# Designing a minibinder against a PTS EIIA type-4 domain-containing protein

The target is a PTS EIIA type-4 domain-containing protein from Elusimicrobiota.

Target sequence: MIKIVISTHGKLAQELVSSAEVVAGKQSNLYVIKKSDNDSLAQMQNKINNLLKNINDEDGTLILTDIIGGSPCNASTPACKSFNTEILSGVNLPMVLSAIFLSKNTKTVSDLAEKVLFDGQKSIINVKKMLLNKIK

Starting binder sequence: DLLEFLDQVAGNAPNLRTPSEKRLAGAGAYSIFAIFFGERVSPRRLRDLLAAQAAIRTERELREFIEELKRVIAQ

All structures and changes in binding described here come from a model's predictions for each variant, with nothing measured.

1. What does L24F, in the binder's second helix, do to the starting design, our first baseline? Predicted binding is weaker. Leu24 rests against the target's Ser19 and Val22, and phenylalanine keeps these partners while also reaching Val23 and Leu93. Touching more of the target need not mean fitting it better, and the rigid ring may be too bulky here.

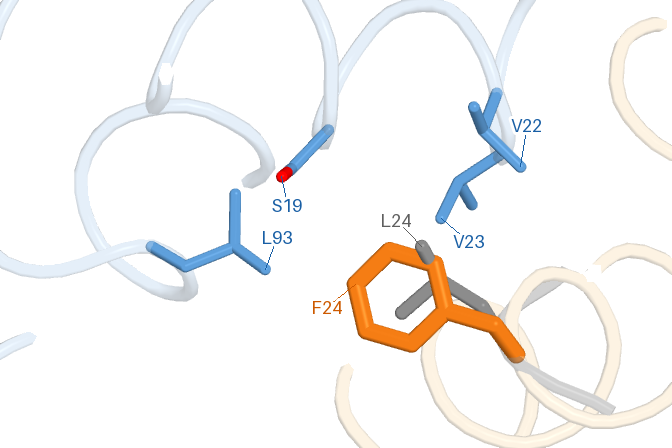
Close-up of L24F, with the old side chain in gray, the new one in orange, and the target's Ser19, Val22, Val23 and Leu93 in blue. Only one of the repeated predictions is pictured each time, with dashes for its possible hydrogen bonds; a bond that most other predictions lack is treated as absent in the text.

2. How does tryptophan fare at the same position? With L24W, predicted affinity falls sharply. The model can no longer place the binder with confidence, so the new contacts are unknown. Together with phenylalanine, this suggests that the space beside the target's Ser19 and Val22 has a size limit.

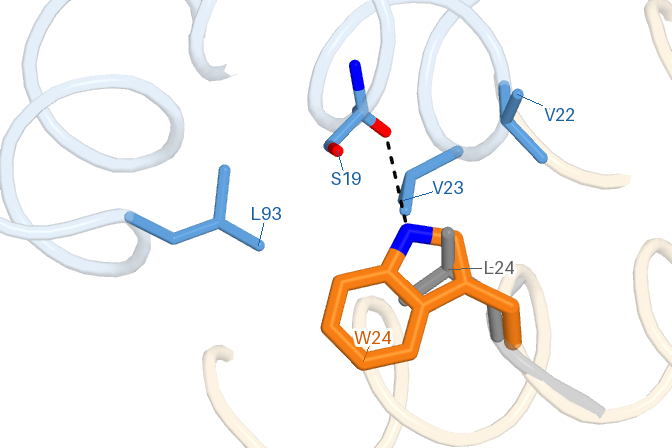
L24W shown with the target's Ser19, Val22, Val23 and Leu93.

3. What happens when E21D shortens an acidic side chain in the second helix? The edit is predicted to be neutral. Aspartate lies against the target's Val22, as the binder's Glu21 does, and carries the same charge. That contact seems to tolerate the loss of a methylene group.

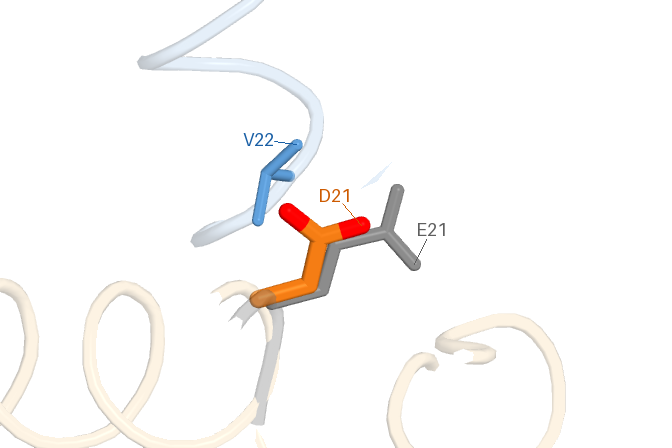
E21D beside the target's Val22.

4. What about putting a charge at binder position 24, with L24E? This is predicted to destabilize the complex severely, and no reliable binding arrangement emerges. Glutamate is close to leucine in size, but shielding a carboxylate from water against the target's Val22 would be costly. The position appears to need nonpolar character as well as moderate size.

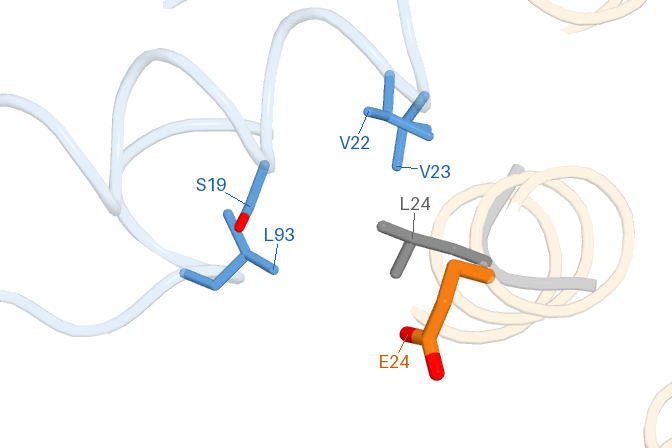
L24E with the target's Ser19, Val22, Val23 and Leu93.

5. Does D1E, at the binder's N-terminus, make a difference? Predicted affinity is essentially unchanged. Both aspartate and glutamate only graze the target's Phe101 and Asn105, so exchanging one acid for another at this edge alters little.

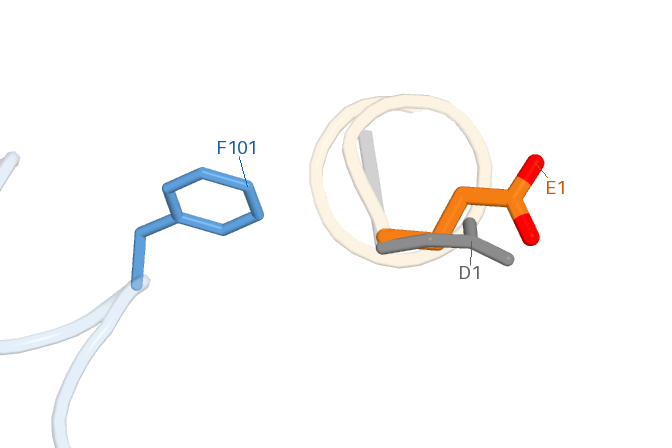
D1E near the target's Phe101.

6. What follows when F5L removes an aromatic ring from the first helix? Predicted binding stays about level. Leucine takes over the contact that the binder's Phe5 makes with the target's Phe101, and elsewhere the binder's Ile35 picks up the target's Ser123. A nonpolar partner seems enough for Phe101 here, with no need for a second ring.

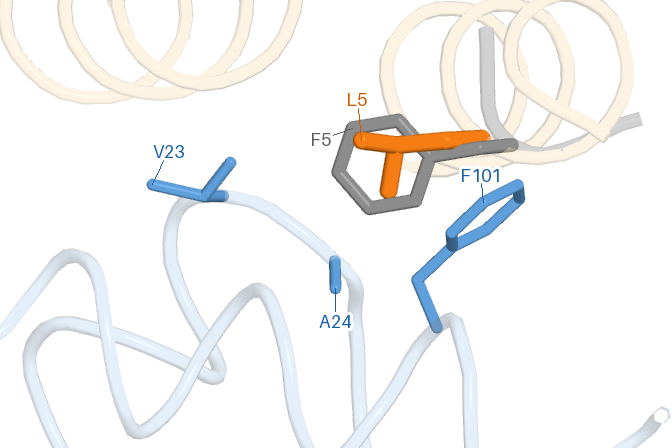
F5L with the target's Val23, Ala24 and Phe101.

7. How does the first helix respond to E4Y? The edit is expected to leave affinity much as it is. The binder's Glu4 only brushes the target's Asn105, whereas tyrosine lies against Lys104. A ring can rest along a lysine's hydrocarbon stem, but this contact with a target loop brings no evident gain.

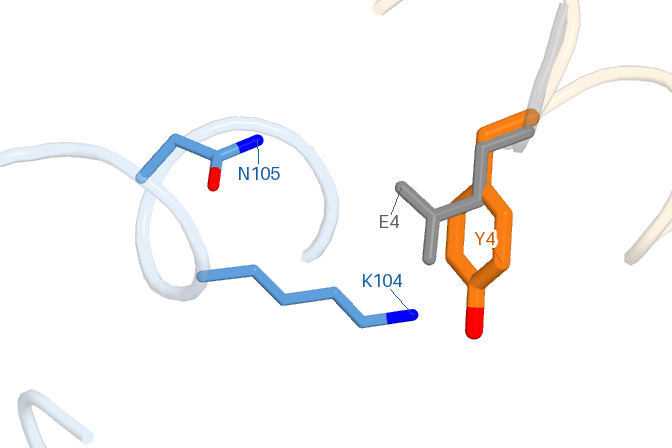
E4Y beside the target's Lys104 and Asn105.

8. What does N12D, an amide-to-acid exchange in the first helix, do? It is predicted to be deleterious. The binder's Asn12 forms hydrogen bonds to the backbone of the target's Glu21 and Val22 and sits against Gly25, while the variant's placement is uncertain. Aspartate has nearly the same shape but cannot donate hydrogen bonds to backbone carbonyls, which probably explains the loss. The baseline keeps Asn12.

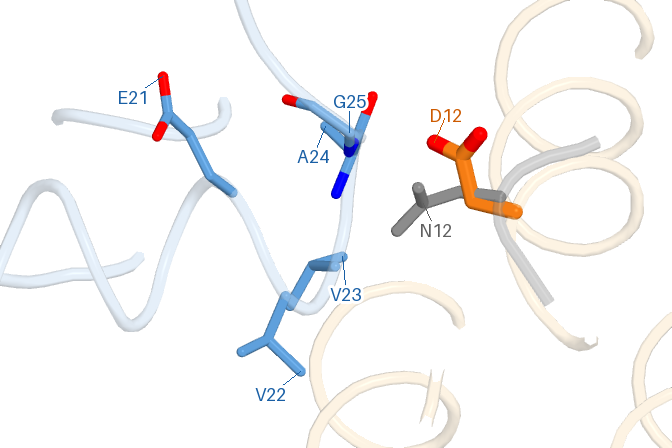
N12D with the target's Glu21, Val22, Val23, Ala24 and Gly25.

9. What comes of enlarging an alanine in the second helix with A25L? Predicted affinity hardly moves. The binder's Ala25 is only just in reach of the target's Val22 and Val23, and leucine makes a fuller contact with Val23. There appears to be room for a larger nonpolar group, but little reward for it.

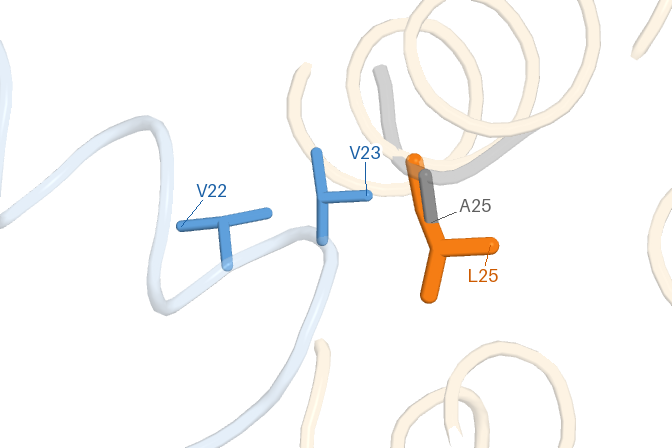
A25L next to the target's Val22 and Val23.

10. How does a nonpolar side chain do at binder position 21? E21L is expected to reduce affinity greatly. Glutamate's contact with the target's Val22 gives way to a complex that the model cannot settle. Leucine would seem a natural partner for valine, so the contacts do not explain this. Since aspartate is tolerated, a polar tip may matter.

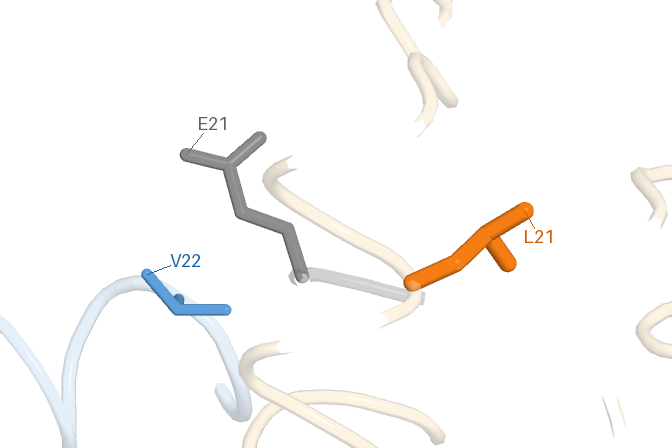
The E21L variant laid onto the earlier design's pose, with the target's Val22.

11. Further along the second helix, what is the effect of A29L? Predicted binding weakens. Like alanine, leucine scarcely reaches the target's Val23, but other contacts shift. The binder's Leu2 and Phe5 gain contacts with the target's Phe101 and Ala24, respectively, while its Asn12 loses the hydrogen bond to the target's Glu21 backbone. The added bulk may nudge the first helix out of position.

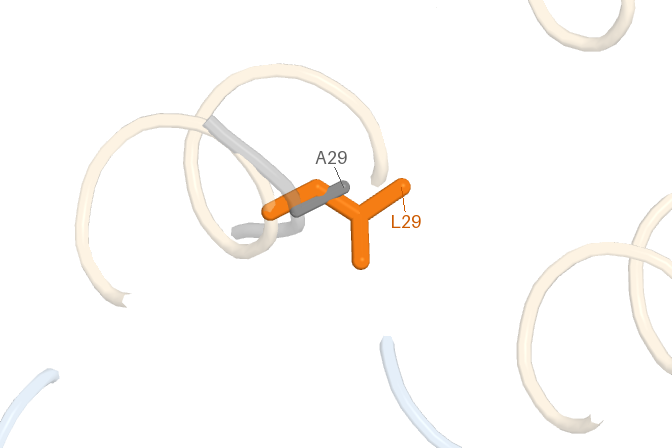
Close-up of A29L, with no target residue near enough to be drawn.

12. What if binder position 25 takes an acid, as in A25E? Predicted affinity drops steeply, and the model finds no dependable way to dock the binder. Alanine and leucine both serve here, so charge is a likelier cause than size. As at position 24, a carboxylate would sit close to the target's nonpolar Val22 and Val23.

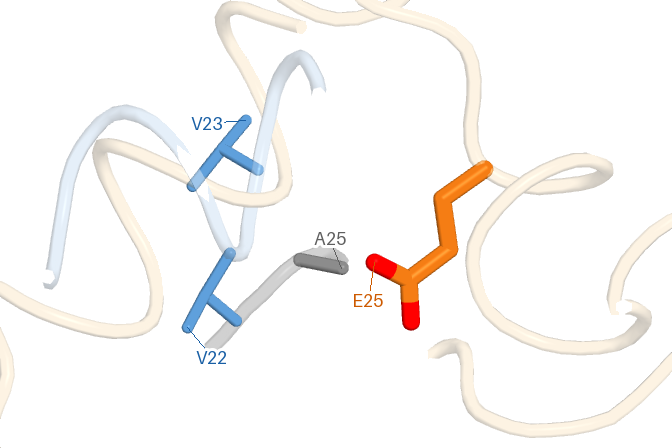
The A25E variant laid onto the earlier design's pose, with the target's Val22 and Val23.

13. How does an amide compare with the acid at binder position 21? With E21Q, predicted binding is stronger. Glutamine meets the target's Val22 just as glutamate does, so the contacts alone do not account for the gain. One reading that also fits aspartate and leucine is that this position prefers a polar side chain, ideally uncharged. E21Q becomes part of the baseline.

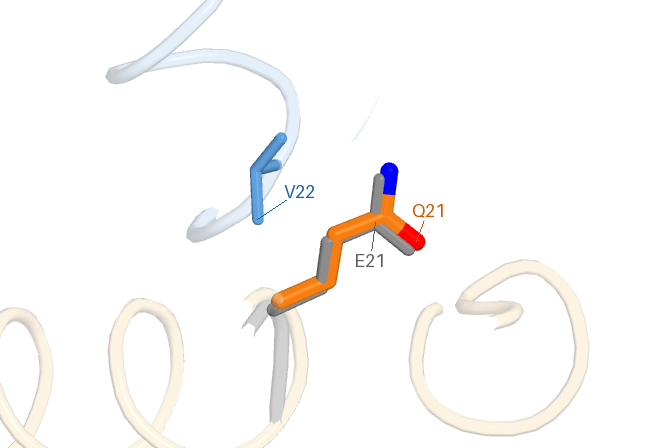
E21Q beside the target's Val22.

14. On this baseline, what does F5I do in the first helix? It is predicted to be roughly neutral. Isoleucine keeps the contact with the target's Phe101, which the binder's Gln8 now touches too. Meanwhile the binder's Ile32 loses the target's Ser98, and its Phe36 loses Phe101 and Asp119. Despite this reshuffling, position 5 again accepts an aliphatic side chain, and the baseline retains Phe5.

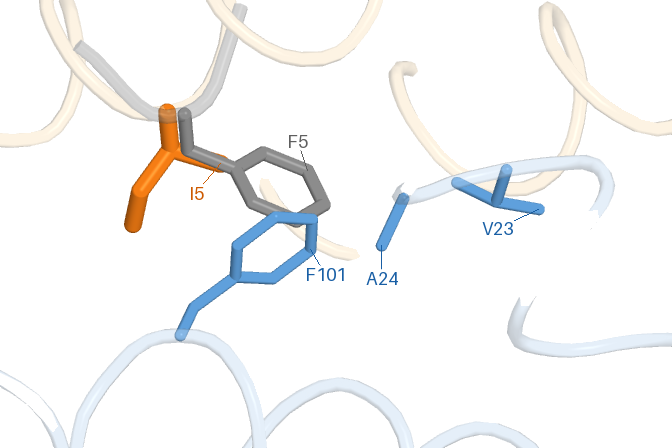
F5I with the target's Val23, Ala24 and Phe101.

15. What happens in the binder's third helix with R47I? The edit is predicted to stabilize the complex. Arg47 lies against the target's Lys134, bringing like charges together. Isoleucine keeps that contact without the charge and also reaches the target's Leu131. Relief of repulsion and added nonpolar packing could both contribute. R47I is carried forward alongside E21Q.

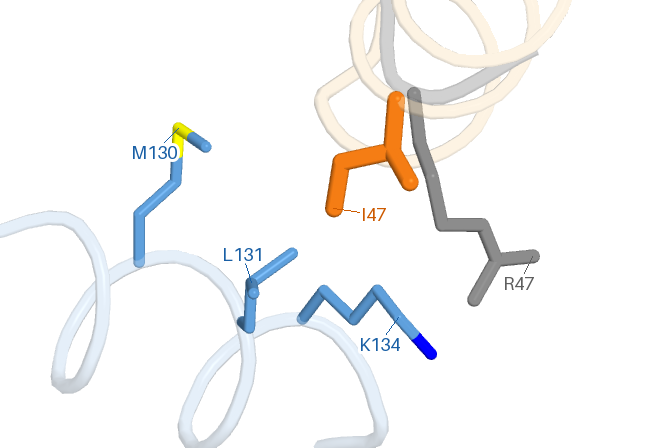
R47I with the target's Met130, Leu131 and Lys134.

16. What results from F36H, which exchanges one ring for another in the second helix? Predicted affinity rises. The binder's Phe36 sits against the target's Phe101, Leu102 and Asp119. Histidine gives up Leu102, stays against Phe101 and forms a hydrogen bond to Asp119. A polar ring plausibly suits this boundary, offering a flat face to the aromatic neighbor and a donor to the acid. F36H joins the baseline.

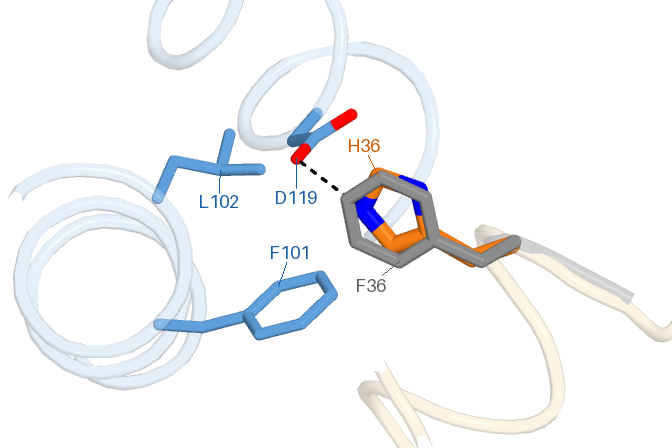
F36H with the target's Phe101, Leu102 and Asp119.

17. Does moving a side-chain branch, as in I35L, matter? Predicted binding is about the same. Leucine keeps isoleucine's contacts with the target's Asp119 and Ser123, along with the backbone hydrogen bond to Lys122, and now also packs against that lysine. Elsewhere, the binder's Ile47 loses the target's Leu131. The changes may offset each other, and Ile35 stays.

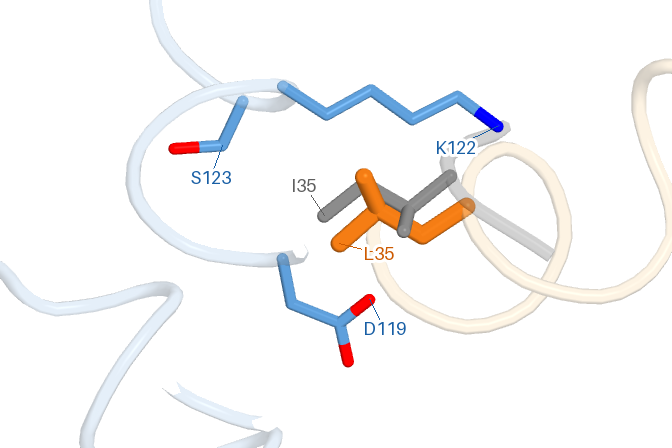
I35L with the target's Asp119, Lys122 and Ser123.

18. What does a long, basic side chain do in the second helix, with A34R? No appreciable change in affinity is predicted. The binder's Ala34 has no consistent contact with the target, whereas arginine donates a hydrogen bond to the backbone of the target's Lys122 and leans on Ile125. The cost of ordering a flexible side chain and drawing it out of water may cancel these gains, and the edit is not kept.

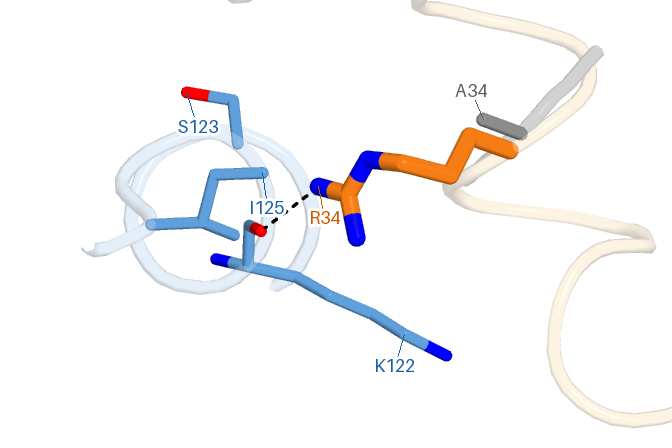
A34R with the target's Lys122, Ser123 and Ile125.

The best design combines E21Q, R47I and F36H. Its predicted binding is far stronger than that of the starting design, and its interface is modelled with confidence.

Final binder sequence: DLLEFLDQVAGNAPNLRTPSQKRLAGAGAYSIFAIHFGERVSPRRLIDLLAAQAAIRTERELREFIEELKRVIAQ

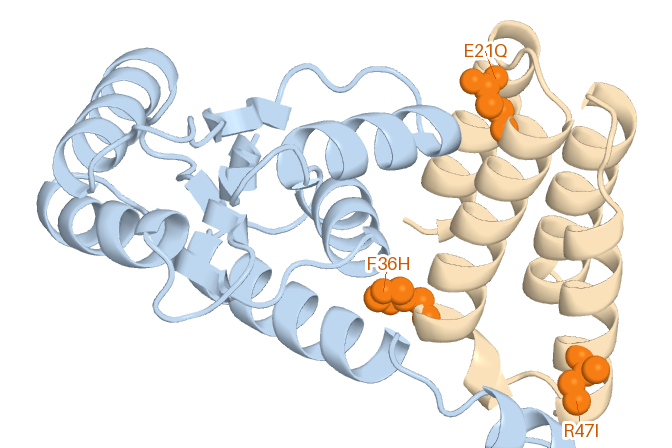
The whole final complex, with the target in pale blue, the binder in pale orange, and the side chains that differ from the start as orange spheres.

What does this target want from a binder? Around its Ser19, Val22 and Val23, the predictions favor moderately sized nonpolar side chains, supplied by the binder's Val9, Leu16 and Leu24. Beside them, they favor neutral amides: Asn12 to hydrogen-bond with the backbone of the target's Glu21 and Val22, and Gln21 against Val22.

The target's Phe101 anchors another patch, met by the binder's Leu2, Phe5, Ile32 and His36. Phenylalanine, leucine and isoleucine are predicted to do similarly at position 5, while position 36 does better with a ring that can hydrogen-bond to the target's Asp119. Nearby, position 35 accepts isoleucine or leucine, with its backbone bonded to the target's Lys122. Facing the target's Leu131 and Lys134, the predictions prefer isoleucine to arginine at position 47.

The predictions argue against acids at binder positions 12, 24 and 25, aromatic rings at 24, and leucine at 21 or 29. Extra contacts at the margins, from positions 4 and 34, bring little predicted benefit. What they favor most is matching each side chain's size and polarity to the surface it already faces.